Client: The target is a YdhG-like domain-containing protein: MVGKLDSLTFAKKINMRKENFFQPTTSMPTTVDEYLATLPGDVRDALEKLRRTIKSIVPGAEERIAYRIPIFRLERDLVGFSAQRNPQKRLCSFYTMSPPLVKAMKKDLQNYRVSGATIHFIPEKPLPAALVKKIVRARVKELSVKARKYKS

The starting nanobody, numbered sequentially along its chain, is: EVQLVESGGGLVQAGGFLRLSCELRGSTIDGYAMAWFRQAPGKEREFVAGMFLTTDYAEFVKGRFTISRDNAKSTVYLQMSSLKPEDTAIYFCARVDPSYDYRDPENVDYWGRGTQVTVSS

Consultant: Every structure and outcome here, whether gain, loss or no change, is computed rather than measured.

Client: Round one changes proline 98 to tyrosine and tyrosine 100 to glycine in CDR3. The proline contacts target Ser93 and Tyr95, the tyrosine target Gln84, Lys89 and Leu91. Does this improve or spoil binding?

Consultant: It tends to improve predicted binding, and becomes the template for further edits. The binder shifts, Tyr98 lies against target Arg68 and Ile69, and Gly100 makes little contact. Moving the ring may improve the fit, though neither edit is isolated.

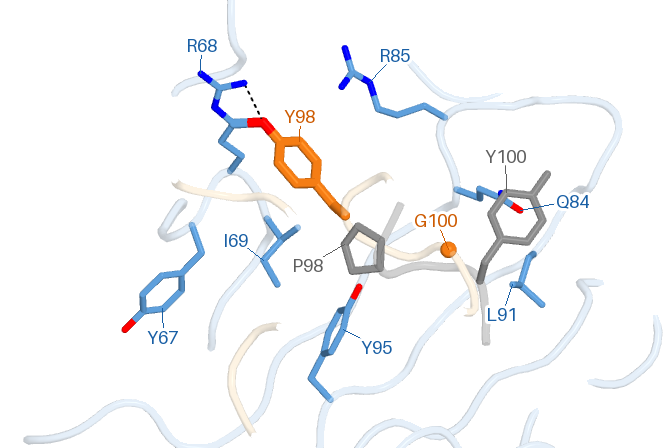
Proline 98 to tyrosine and tyrosine 100 to glycine near target Arg68, Ile69 and Gln84, with old side chains gray, new ones orange and target residues blue. In every panel, a dashed line is a polar contact in that particular model; the text goes by what most predictions agree on, which may be fewer bonds.

Client: Does binding rise with tyrosine 98 to lysine and glycine 100 to aspartate, at those same positions?

Consultant: No, predicted binding stays flat, so the template stands. Lys98 meets target Ile69 and Ser82, while Asp100 hydrogen-bonds to target Gln84. New polar contacts may offset the lost ring.

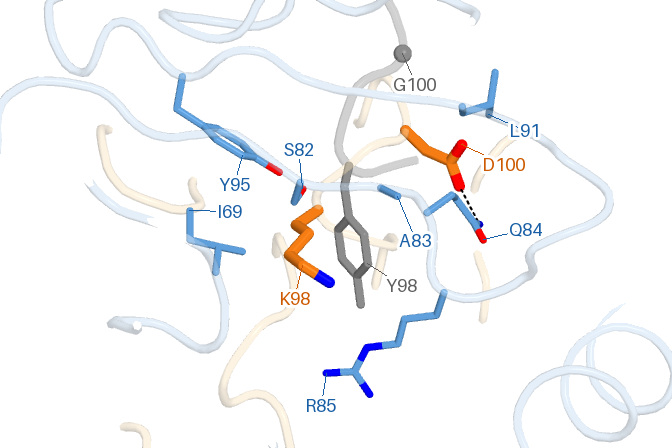
Tyrosine 98 to lysine and glycine 100 to aspartate near target Ile69, Ser82 and Gln84.

Client: Next come aspartate 56 to glutamine in CDR2, with serine 99 to methionine and aspartate 101 to serine in CDR3. They hydrogen-bond to target Gly116, Ala83 and Ser115 respectively, and Asp101 forms a salt bridge with target Arg113. Should I expect a boost?

Consultant: No, expect a steep decline. The binder moves and all three replacements merely graze the target. Losing several polar anchors together probably explains it.

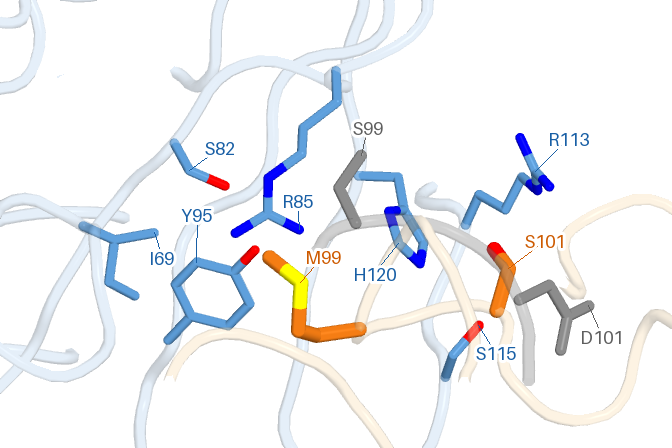
Serine 99 to methionine and aspartate 101 to serine near target Ser82 and Arg113, with the old binder overlaid on the new pose.

Client: In CDR1, Gly31 grazes target Tyr67, and Tyr32 hydrogen-bonds to target Arg68 and Arg85. With glycine 31 to isoleucine and tyrosine 32 to phenylalanine, does the binder attach better?

Consultant: No, it is predicted to attach less well. Ile31 reaches target Arg68, but Phe32 lacks the hydroxyl and loses both hydrogen bonds, a plausible cost.

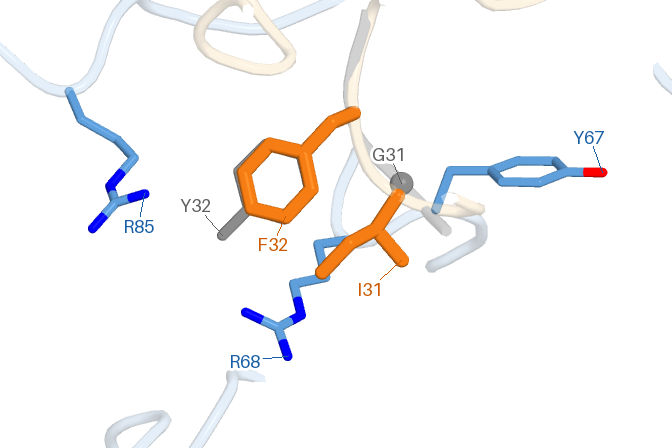
Glycine 31 to isoleucine and tyrosine 32 to phenylalanine near target Arg68 and Arg85.

Client: Would phenylalanine 52 to valine and aspartate 101 to leucine hurt the grip? Phe52, in CDR2, rests on target Tyr67, Ile69 and Tyr95, while Asp101 pairs with target Arg113.

Consultant: Yes, modelled binding weakens. In a shifted pose, Val52 retains only target Tyr95, and Leu101 touches target Arg113 without balancing its charge. Either loss could matter.

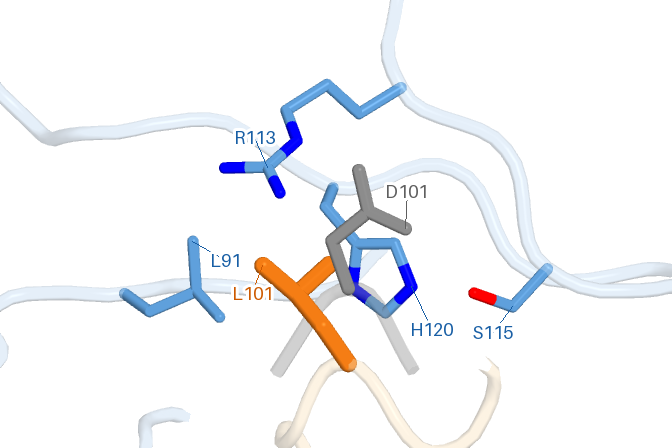
Aspartate 101 to leucine near target Leu91, Arg113 and His120.

Client: Do tyrosine 98 to phenylalanine and tyrosine 102 to arginine gain or lose affinity? In CDR3, Tyr98 sits against target Arg68 and Ile69, and Tyr102 holds target Ser115.

Consultant: They lose much predicted affinity. Phe98 keeps the same partners, but Arg102 trades target Ser115 for Thr118. That suggests the edit at 102 is costly, without proving it.

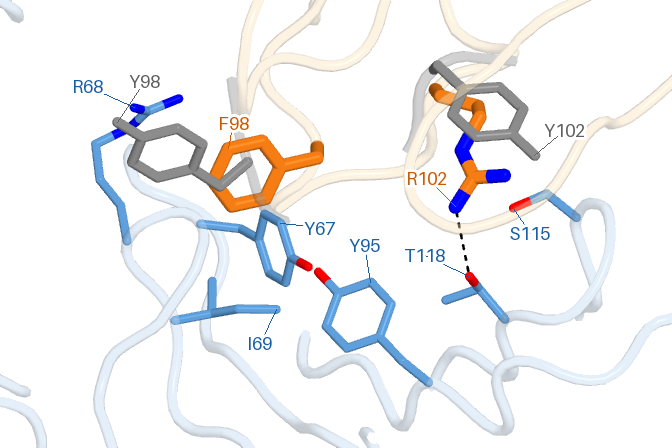
Tyrosine 98 to phenylalanine and tyrosine 102 to arginine near target Ile69, Ser115 and Thr118, with the old binder overlaid on the new pose.

Client: Leu53 in CDR2 nestles against target Tyr67, Tyr95 and Met97, while Asp104 in CDR3 has no stable partner. Do leucine 53 to alanine and aspartate 104 to proline help or spoil binding?

Consultant: They tend to spoil it badly in the predictions, and no reliable arrangement emerges. Alanine may underfill the hydrophobic patch, or proline may distort CDR3.

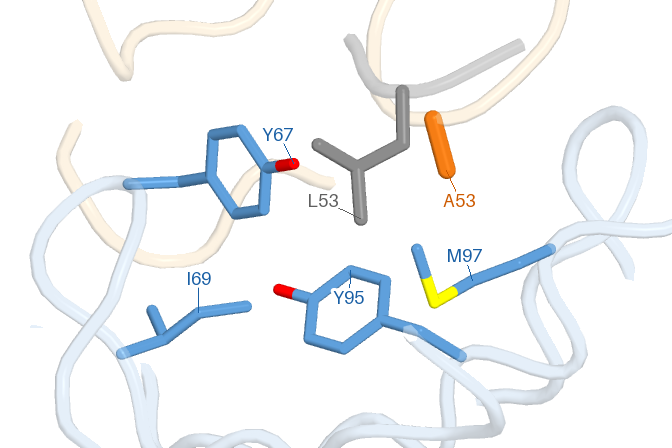
Leucine 53 to alanine near target Tyr67, Tyr95 and Met97, with the variant overlaid on the earlier pose.

Client: Does binding rise with leucine 53 to phenylalanine, on that patch, and asparagine 107 to leucine? Asn107, in CDR3, hydrogen-bonds to target Gln84 and Lys89.

Consultant: No, computed binding falls sharply. Phe53 adds target Ile69, but binder Thr54 loses contacts and Leu107 cannot make those hydrogen bonds. Extra hydrophobic bulk apparently fails to compensate.

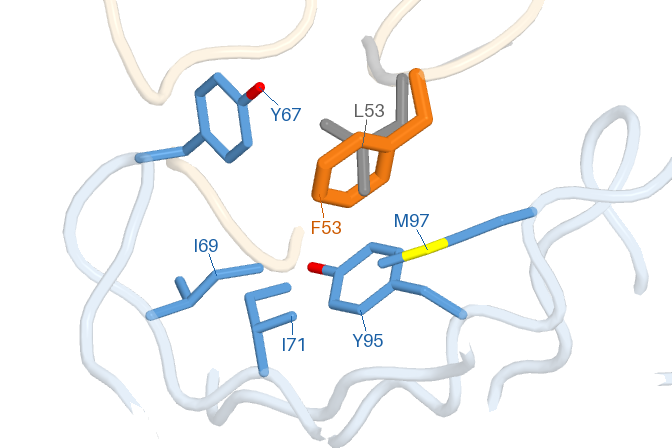
Leucine 53 to phenylalanine near target Tyr67, Ile69 and Met97.

Client: Should I expect a boost from valine 96 to isoleucine and serine 99 to tyrosine in CDR3? Val96 has no lasting contact, and Ser99 hydrogen-bonds to the backbone of target Ala83 and Gln84.

Consultant: Yes, a boost is predicted, giving a new template. The binder shifts, and Tyr99 spans target Arg68, Ile69, Ser82 and Ala83, hydrogen-bonding to the Arg68 backbone. That reach may help, while any effect of Ile96 seems indirect.

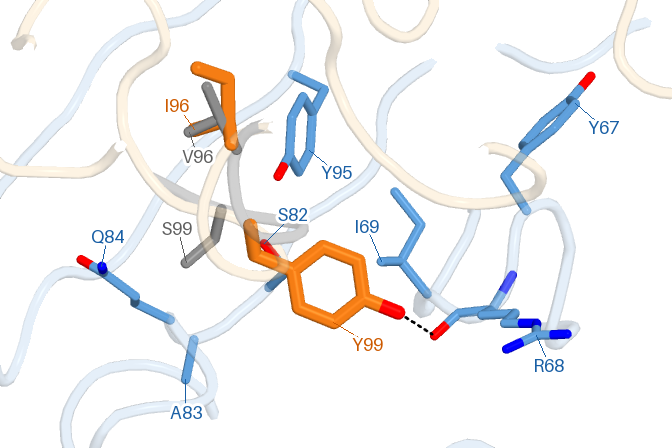
Valine 96 to isoleucine and serine 99 to tyrosine near target Arg68, Ile69 and Ser82, with the old binder overlaid on the new pose.

Client: Does it attach better with aspartate 30 to glutamine and aspartate 101 to leucine? Asp30, in CDR1, brushes target Arg68, and Asp101 holds target Arg113, Ser115 and His120.

Consultant: No, predicted attachment is far poorer, with no dependable placement. Removing two acids facing target arginines is a likely cause.

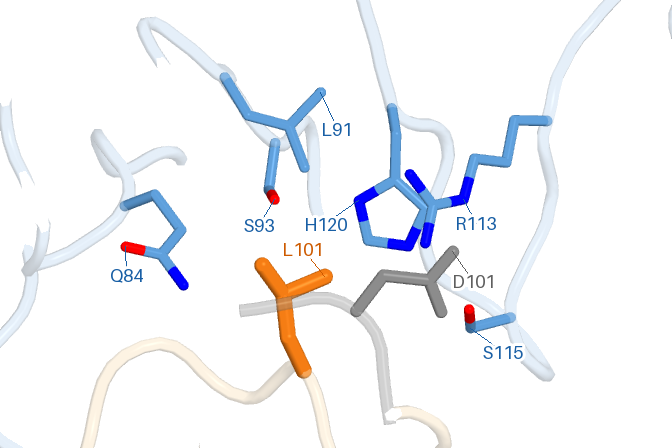
Aspartate 101 to leucine near target Arg113, Ser115 and His120.

Client: Would asparagine 107 to aspartate and aspartate 109 to asparagine hurt the grip? In CDR3, Asn107 hydrogen-bonds to target Gln84, and Asp109 has no regular partner.

Consultant: No, the modelled grip improves, and this becomes the template. Asp107 keeps that bond and, along with binder Asp104, forms a salt bridge to target Lys89. Asn109 meets target Phe21. Better charge matching probably contributes.

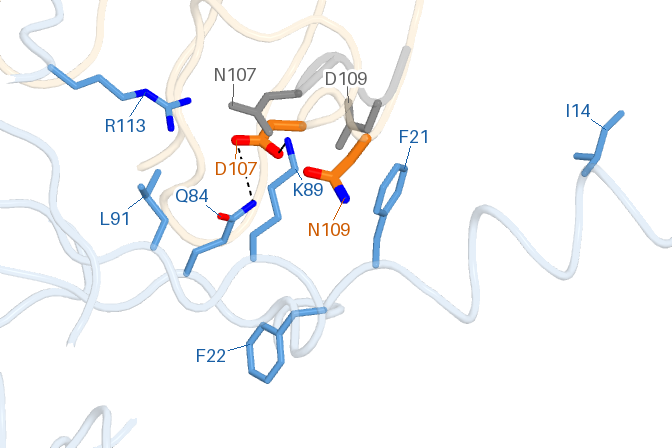
Asparagine 107 to aspartate and aspartate 109 to asparagine near target Phe21, Gln84 and Lys89.

Client: Do tyrosine 98 to proline, aspartate 101 to arginine and tyrosine 110 to leucine gain or lose affinity? Tyr98 now contacts target Phe22 and Arg85, Asp101 pairs with target Arg113, and Tyr110, ending CDR3, has no steady partner.

Consultant: Predicted affinity drops heavily, and the binder's position becomes uncertain. Arg101 could repel target Arg113, and proline gives up the aromatic ring.

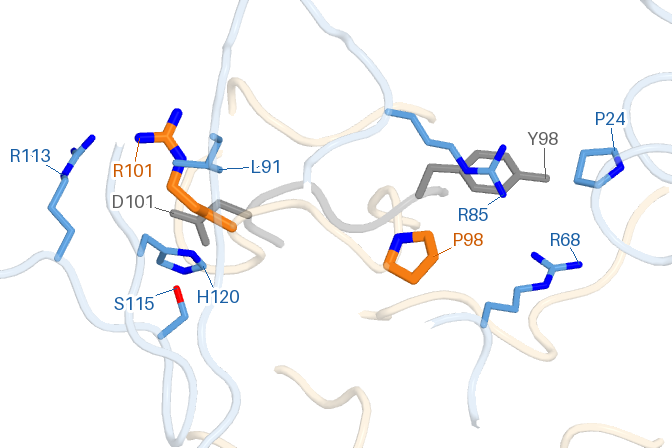
Tyrosine 98 to proline and aspartate 101 to arginine near target Arg85 and Arg113.

Client: Do aspartate 30 to glycine and tyrosine 99 to serine improve or spoil binding? Asp30 now lacks stable contacts, while Tyr99 touches target Arg68, Ile69 and Ser82.

Consultant: They seem to do neither in the predictions, so the template stays. The binder shifts, Gly30 skims target Arg68, and Ser99 hydrogen-bonds to target Ser82, perhaps making up for the ring.

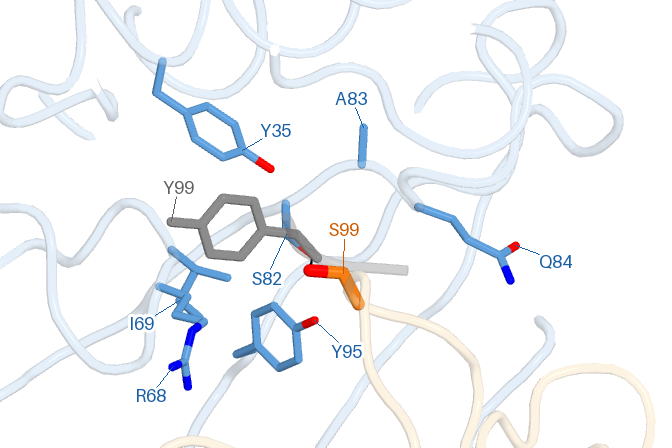
Tyrosine 99 to serine near target Arg68, Ile69 and Ser82.

Client: Does binding rise if tyrosine 99 to serine comes instead with threonine 54 to serine and asparagine 109 to aspartate? Thr54, in CDR2, touches target Met97, Pro99 and Ala117, and Asn109 touches target Phe21.

Consultant: Yes, predicted binding rises, making this the template. Ser54 keeps target Pro99, and Asp109 makes only faint contact. In a shifted pose, Ser99 hydrogen-bonds to target Ser82, Ala83 and Ser93, while Tyr98 bonds to target Tyr35 and Arg68. The loop may seat better, but the previous round suggests Ser99 needs the right company.

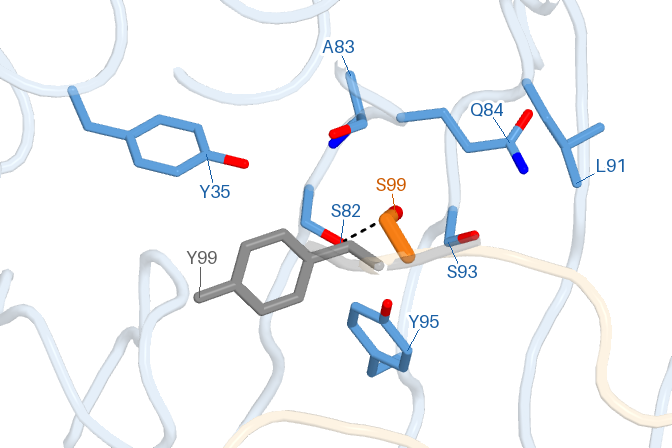
Tyrosine 99 to serine near target Ser82, Ala83 and Ser93.

Client: Should I expect a boost from serine 99 to arginine and aspartate 101 to serine? They currently hold target Ser82 and Arg113 respectively.

Consultant: No, expect a large decline, with no trustworthy pose. Arginine may crowd the site, and Ser101 cannot form the salt bridge.

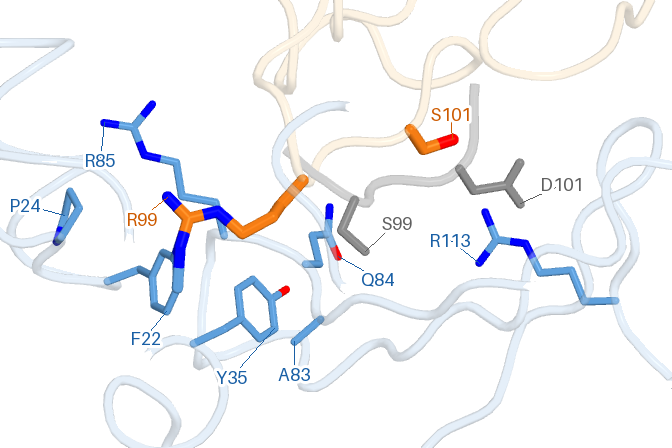
Serine 99 to arginine and aspartate 101 to serine near target Ala83, Arg85 and Arg113.

Client: Does it attach better with threonine 28 to tyrosine, threonine 55 to tryptophan and aspartate 101 to histidine? Thr28 in CDR1 grazes target Arg68, Thr55 in CDR2 grazes target Pro99 and Gly116, and Asp101 pairs with target Arg113.

Consultant: No, it is predicted to attach far less well. Tyr28 finds no stable partner, and Trp55 leans on target Pro99. His101 hydrogen-bonds to target Arg113, probably a poor substitute for the salt bridge.

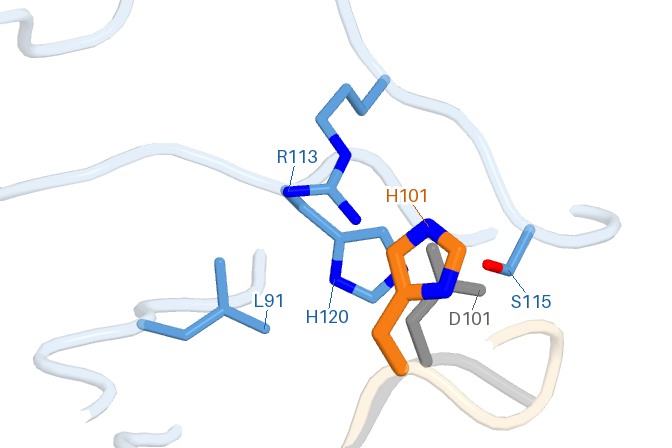
Aspartate 101 to histidine near target Arg113 and His120.

Client: Would aspartate 104 to isoleucine and tyrosine 110 to phenylalanine hurt the grip? Asp104 now pairs with target Arg113, and Tyr110 brushes target Asn15, Met16 and Glu19.

Consultant: Yes, modelled binding weakens greatly. Ile104 hardly reaches the arginine, and Phe110 has no consistent contact. The lost salt bridge is the likelier cause.

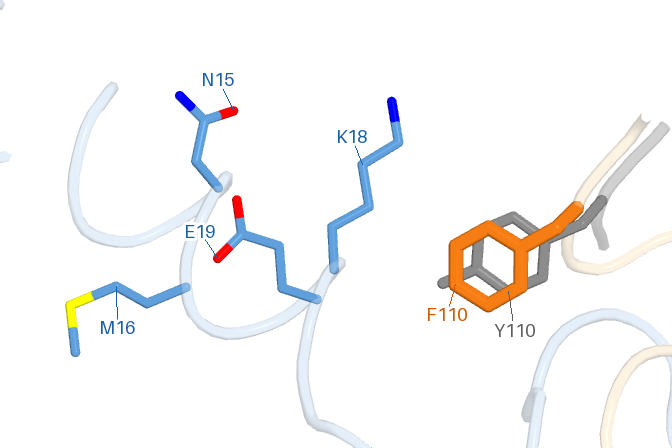
Tyrosine 110 to phenylalanine near target Asn15, Met16 and Glu19.

Client: Do serine 27 to tyrosine, tyrosine 32 to lysine and serine 54 to glycine gain or lose affinity? In CDR1, Ser27 hydrogen-bonds to target Glu19 and Tyr32 skims target Arg68. Ser54 rests on target Pro99.

Consultant: They lose considerable predicted affinity. Tyr27 trades its hydrogen bond for contact with target Phe22, Gly54 makes little contact, and Lys32 sits near target Arg68, where like charges probably repel.

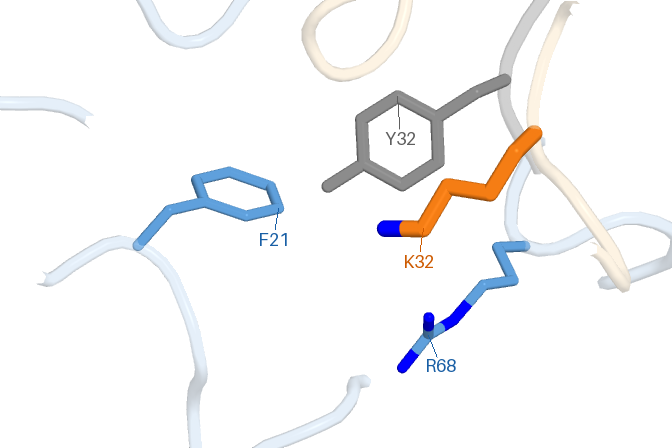
Tyrosine 32 to lysine near target Phe21 and Arg68.

Client: Which design is best overall?

Consultant: The round fourteen template, predicted to bind far better than the start. It carries threonine 54 to serine, valine 96 to isoleucine, proline 98 to tyrosine, tyrosine 100 to glycine and asparagine 107 to aspartate: EVQLVESGGGLVQAGGFLRLSCELRGSTIDGYAMAWFRQAPGKEREFVAGMFLSTDYAEFVKGRFTISRDNAKSTVYLQMSSLKPEDTAIYFCARIDYSGDYRDPEDVDYWGRGTQVTVSS

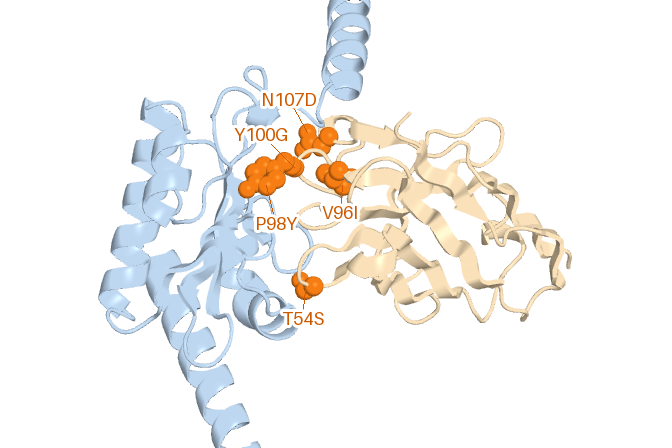
The whole final complex, with the target pale blue, the binder pale orange and side chains differing from the start as orange spheres.

Client: What does this target want from a binder?

Consultant: The predictions favor acidic CDR3 residues, with Asp101 and Asp104 facing target Arg113, and Asp107 facing target Lys89. Every variant replacing Asp101 fares worse, though each carries other edits too.

They also favor hydrophobic Phe52 and Leu53 on the patch around target Tyr67, Tyr98 among target Phe21, Phe22, Arg68 and Ile69, and Tyr102 against target Ser115. Position 99 suits a hydrogen-bonding serine beside target Ser82, or tyrosine in a different pose.

They argue against positive charges near the target's arginines, resizing Leu53, and swapping polar anchors for hydrophobic side chains.